The target is a polysaccharide biosynthesis domain-containing protein from Kickxellomycotina.

Target sequence: MLPTAEETANLQEIEMQWAVKAMTHAEVYMGILKAKPAKNIKLTQMDEDIYVDFRTEFPTLNIKNLNELEDFKSEAAKKKWRDFVAKYENYITDYNFGSLVRINSDEEYTEKNSMFVLRIQFLCIEIARLKEGYNNGFYEPSN

Starting minibinder sequence: NKKEKEKKNVKEEKKLVKKMFKLWPKIKKLMAKKESGDLSKKDKKKLKDAIKEMKEATNDNYDILYSD

Folding the sequences together gives this model.
């Protein structure tokens, strides 16, 4: 079964919409956190490398509860992140695409608990949250 | 000044996120219908219009957040 020409054009527009991708990914990711113990979740083939690098550059960044301005959006923070992110240009597909990260690790994605970041920033934060135990509370064993 | 510009940029980002969460429930529902093969011609137009609205609401603001 082949989609019509009209359906094909619409699929291309949907695929290119960054905000739609970010919202879809956030829901899929929450589903994964609820379906598996955090220790069993891998986000990339480079999770260990990303984690070590992140904590080397951001040793005291509070990943339990992010400070949006201080940790990400001040000019100083943006410069430091820009230098960090550039290292991953050739290693992480779509490293600079928009993603949503939860501000408070204990809560789900809501309007007030979501922040727009680059994909590599999402990976840094969530890999660290997985490894440091901040995502452990979401796992819902089937029974 | 520098601190006020940084706070303004965060406020604009919060507006972006607010728009994303406002538009998402309709888009999600229509995309689920598309995935199950239940997307009517009328629903297809609704989905196209909702995605266009999301694109307009988010693309103009994305460059502000990450251009500098």

Binding was never measured, and all structures and effects described here are computational predictions.

## V17->I and K28->I

Carrying V17->I and K28->I, the binder is predicted to bind less well than the starting design. I17 extends the valine's contact with target S114 to E111, M115 and F116, while I28 cannot keep the lysine's salt bridge to target E27. Either replacement could be responsible.

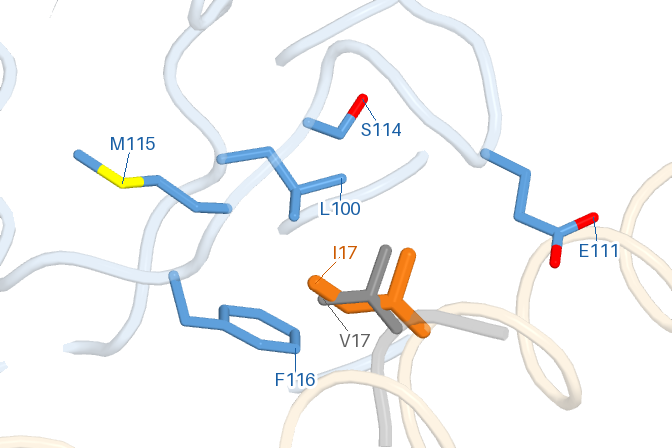
V17->I near target S114 and F116, with the old side chain gray, the new one orange and target residues blue. In every panel, a dashed line is a polar contact in that particular model; only those that persist from model to model count as bonds in the text.

## K14->L

With K14->L, the parent, meaning the best design so far, is expected to remain the better binder. The lysine, on the first helix, forms a salt bridge with target E68, whereas leucine finds no steady partner. A hydrophobic side chain may be poorly suited to this acidic neighbour.

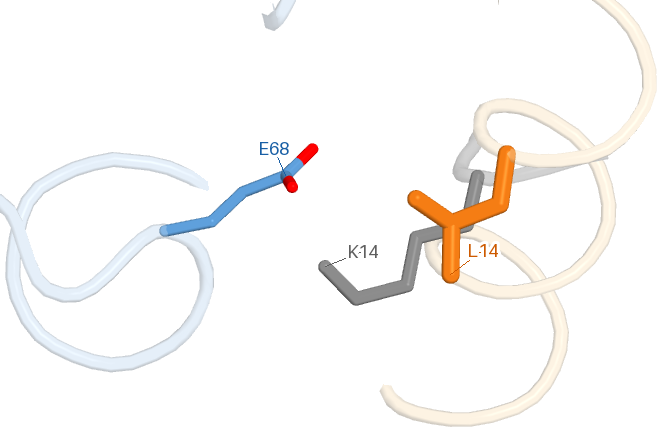
K14->L beside target E68.

## T58->V and Y62->E

Once T58->V and Y62->E enter the second helix, modelled binding weakens. T58 rests against target A19, but valine only grazes W18 and A19. Glutamate loses both the tyrosine's packing on target F116 and its hydrogen bond to the N96 backbone. Losing the ring is a plausible cause, although the two effects are not separated.

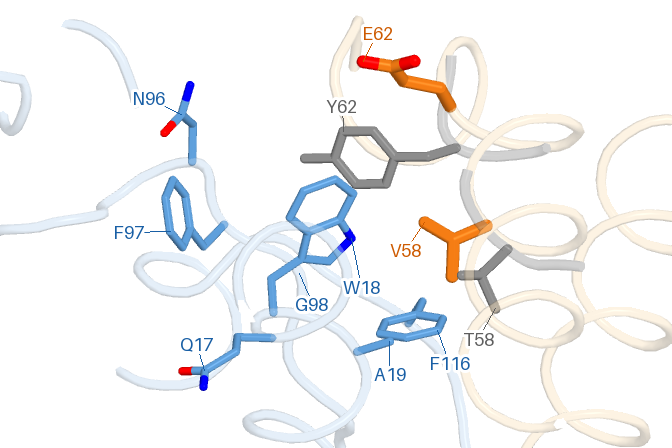
T58->V and Y62->E near target W18, A19, N96 and F116.

## N61->L

Predicted engagement of the target intensifies with N61->L. Asparagine makes no lasting contact, whereas leucine packs against target F116. Covering this aromatic ring with a nonpolar side chain probably explains the gain, and the mutant becomes the parent.

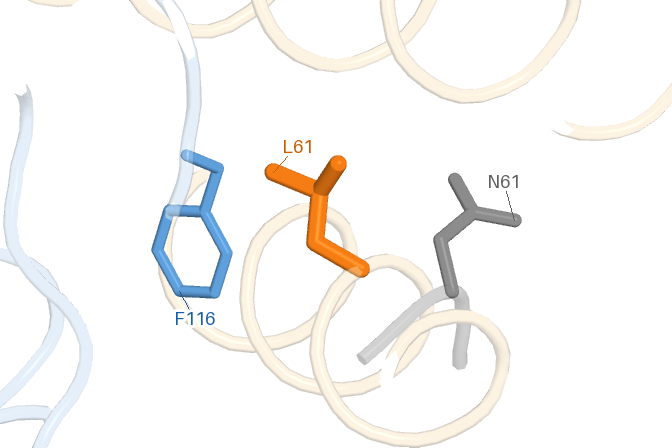
N61->L beside target F116.

## T58->A

The T58->A mutant is classed as strongly affinity-reducing in the prediction. Alanine touches target W18 in place of A19, and binder S67 loses a backbone hydrogen bond to target K78. A lone methyl group may be too small to fill the space at position 58.

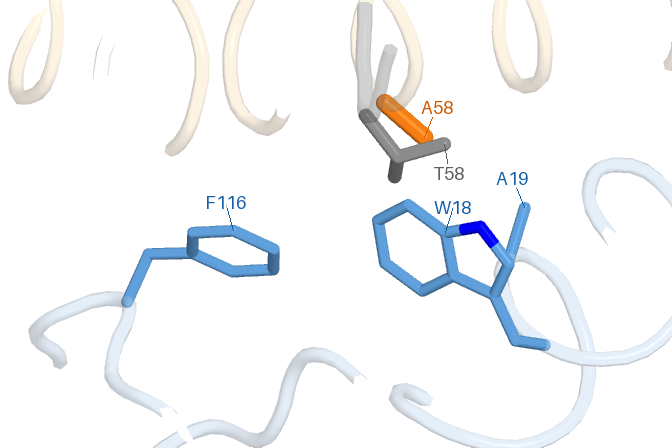
T58->A near target W18, A19 and F116.

## E6->P

Carrying E6->P, the binder is essentially unchanged in predicted binding. The glutamate bonds to the backbone of target E75 but also sits near its negative charge. Proline, lying against target K73 and S74, removes both the bond and the repulsion, which may cancel. The parent is retained.

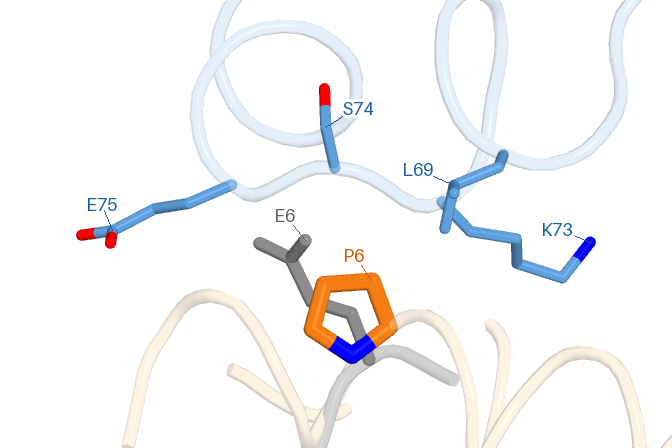
E6->P near target K73, S74 and E75.

## L61->Y

If L61->Y is made, the parent is expected to be by far the better binder. Tyrosine still packs on target F116, but the salt bridge from binder K2 to target E75 and the backbone bond from binder I64 to target K78 disappear. The larger, hydroxyl-bearing ring may disturb how the helices sit.

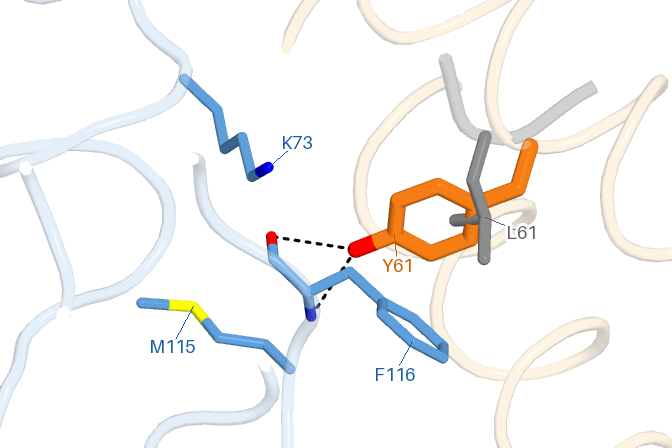
L61->Y near target K73, M115 and F116.

## K55->R

Once K55->R is introduced, the binder is modelled as neither tighter nor weaker, and the parent stays. Lysine packs on target E15 and M16 and pairs with the charge of E15, while arginine holds no steady contact. These interactions apparently contribute little.

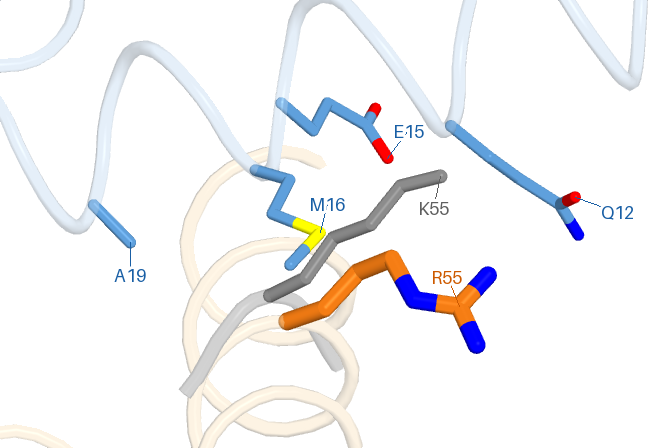
K55->R near target E15 and M16.

## V17->N

Computed engagement wanes sharply with V17->N. Valine sits against target S114, whereas asparagine only brushes S114, M115 and F116. The binder shifts, parting its F21 from target Y109 and its W24 from packing on target E27. Since isoleucine also appears in a poorer mutant, this site may need both the size and the nonpolar character of valine.

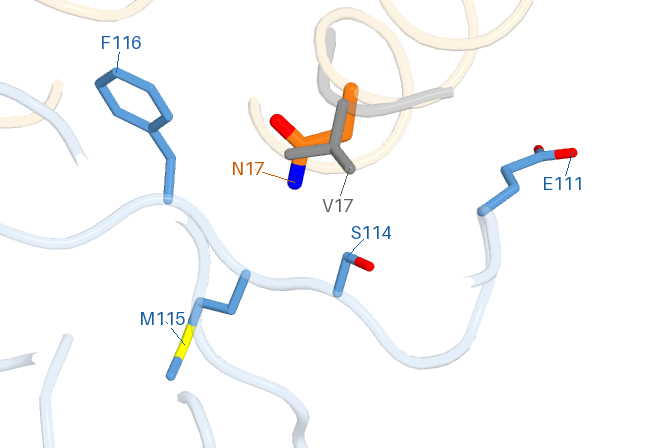
V17->N near target S114, M115 and F116.

## T58->I

The prediction classes T58->I as affinity-enhancing. Isoleucine keeps the threonine's contact with target A19 and adds W18. Binder K55 also reaches target W18, and binder K34 gains a salt bridge to target E13. Together with the alanine result, this suggests that the site rewards nonpolar bulk. The mutant becomes the parent.

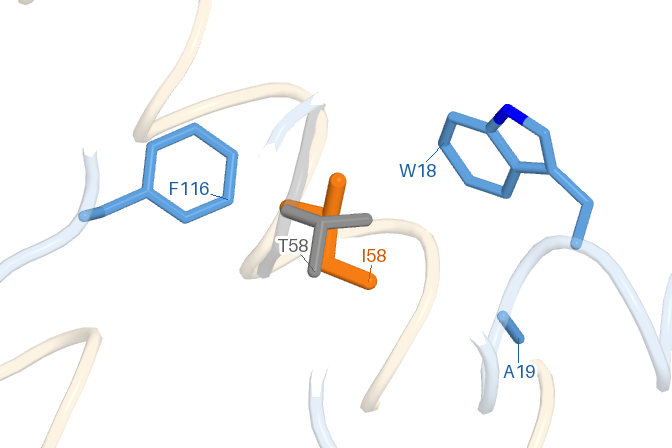
T58->I near target W18, A19 and F116.

## W24->Y

With W24->Y, predicted binding is level with that of the parent, which is kept. Both rings lie across target V20, M23, T24 and E27, and both hydrogen-bond to E27. An aromatic side chain with a donor group seems sufficient here.

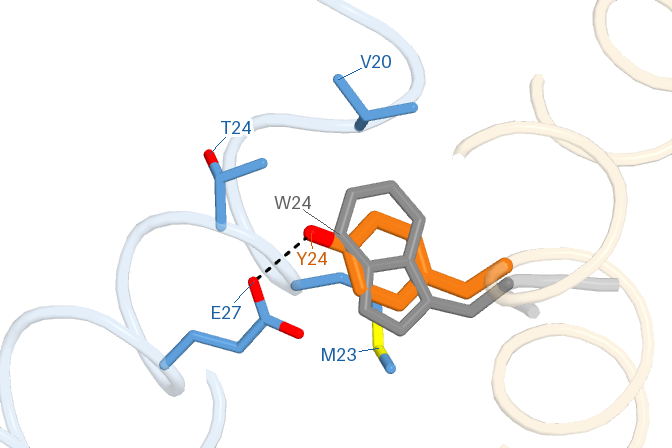
W24->Y against target V20, M23, T24 and E27.

## E6->S

If E6->S is made, the mutant is expected to match the parent, and it is not carried forward. Serine bonds to the backbone of target K73 in place of that of E75. As with proline, removing the negative charge brings no clear gain.

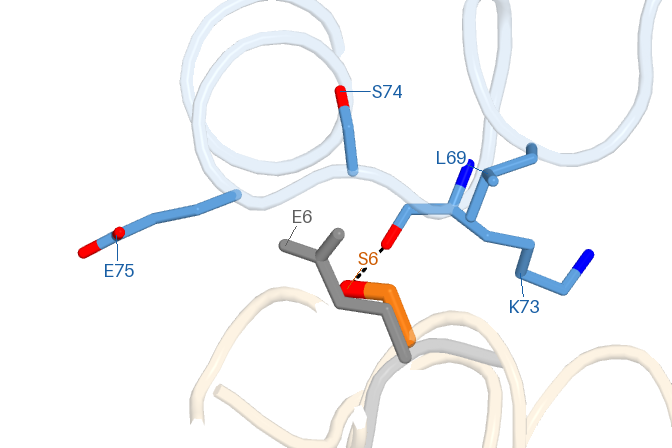
E6->S near target K73, S74 and E75.

## E6->N and E13->S

Once E6->N and E13->S are introduced, predicted binding tightens. Where glutamate faces the like charge of target E75, neutral N6 hydrogen-bonds to target E75, K78 and the K73 backbone. Binder S13 gives up a salt bridge to target K73 and scarcely reaches it. The new bonds may outweigh that loss, but neither replacement is tested alone. Both pass into the parent.

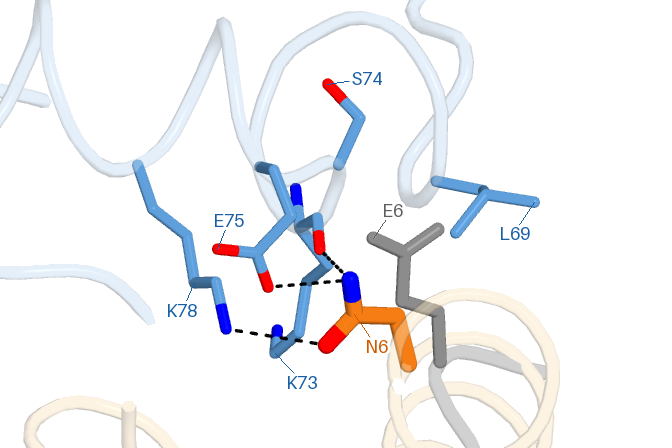
E6->N near target K73, E75 and K78.

## N6->D and F21->Y

Modelled engagement persists unchanged with N6->D and F21->Y, so neither is kept. Aspartate trades the asparagine's hydrogen bonds for one to the target E75 backbone. Tyrosine retains the phenylalanine's packing on target M23, L100, T110, E111 and S114, loses Y109 and adds a hydrogen bond to S114. Opposing effects could be concealed.

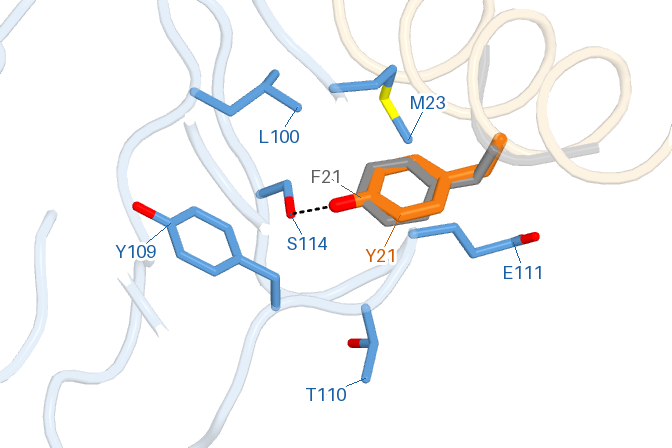
F21->Y among target M23, L100, Y109 and S114.

## L65->M

The L65->M mutant is predicted to be affinity-neutral, leaving the parent in place. Methionine covers target F116, V117 and L118 just as leucine does, suggesting that this hydrophobic strand accepts either shape.

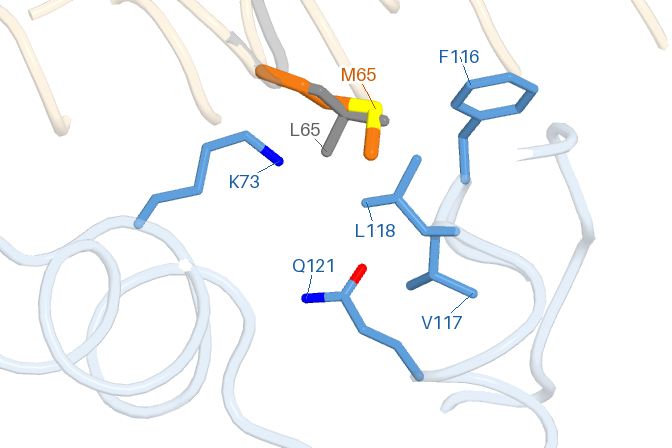
L65->M against target F116, V117 and L118.

## K14->T

Carrying K14->T, the binder shows no clear change in computed binding, and lysine is retained. Threonine hardly touches target E68, so the salt bridge is dispensable in this parent. The earlier cost of leucine may therefore reflect its hydrophobicity or the different parent, rather than the lost charge alone.

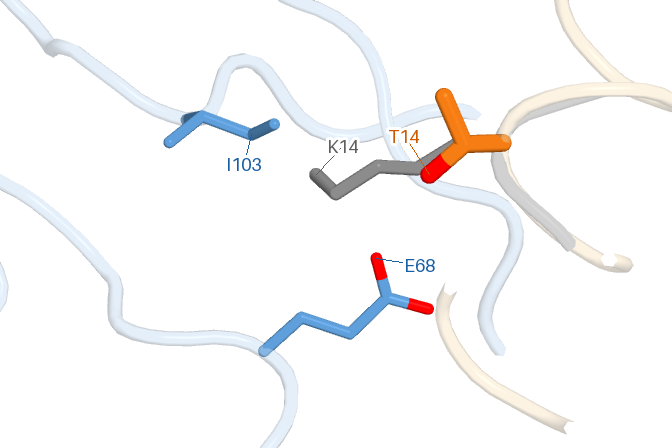
K14->T near target E68 and I103.

## F21->M and L65->I

If F21->M and L65->I are made together, the parent is expected to be matched, and it stands. M21 keeps target M23, Y109, T110 and E111 but loses L100 and S114, while I65 keeps target F116 and L118 but loses V117. New packing of binder V17 and M20 on target F116 may compensate.

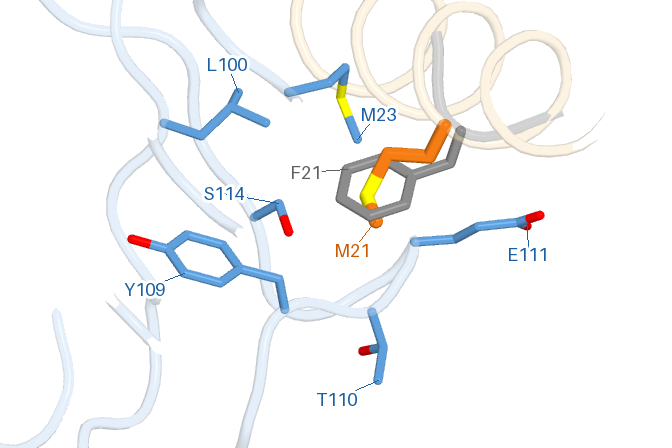
F21->M among target M23, L100, Y109 and E111.

## What the predictions favor

The best design carries E6->N, E13->S, T58->I and N61->L, and is predicted to bind far better than the start, with a confidently modelled interface.

Final sequence: NKKEKNKKNVKESKKLVKKMFKLWPKIKKLMAKKESGDLSKKDKKKLKDAIKEMKEAINDLYDILYSD

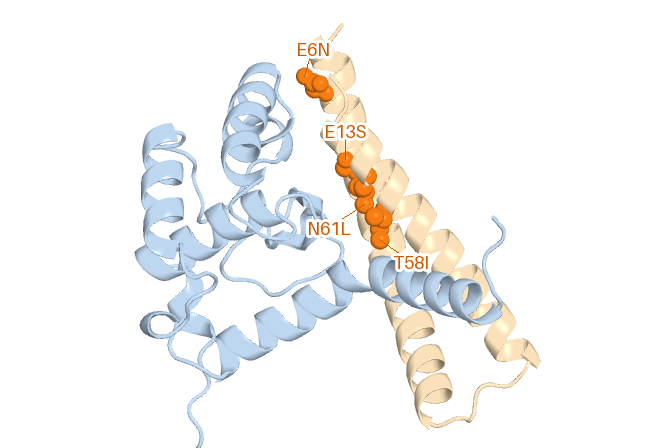
The final complex, with the target pale blue, the binder pale orange and side chains that differ from the start as orange spheres.

The predictions favor nonpolar packing around target F116, W18 and A19, supplied by isoleucine at binder position 58 and leucine at 61. Binder Y62 and a hydrophobic residue at 65 extend this cover. On the first helix, the binder is best served by valine at 17, a large, mostly nonpolar side chain at 21 and a hydrogen-bonding aromatic at 24, facing target E27. Near target K73, E75 and K78, binder N6 and S13 are favored as a pair, while the salt bridges from binder K14 and K55 appear optional.

The binder replacements most clearly to avoid are alanine at 58, tyrosine at 61 and asparagine at 17, followed by leucine at 14. Removing the binder's Y62 ring or K28 charge is also suspect, although each is tested only alongside another replacement.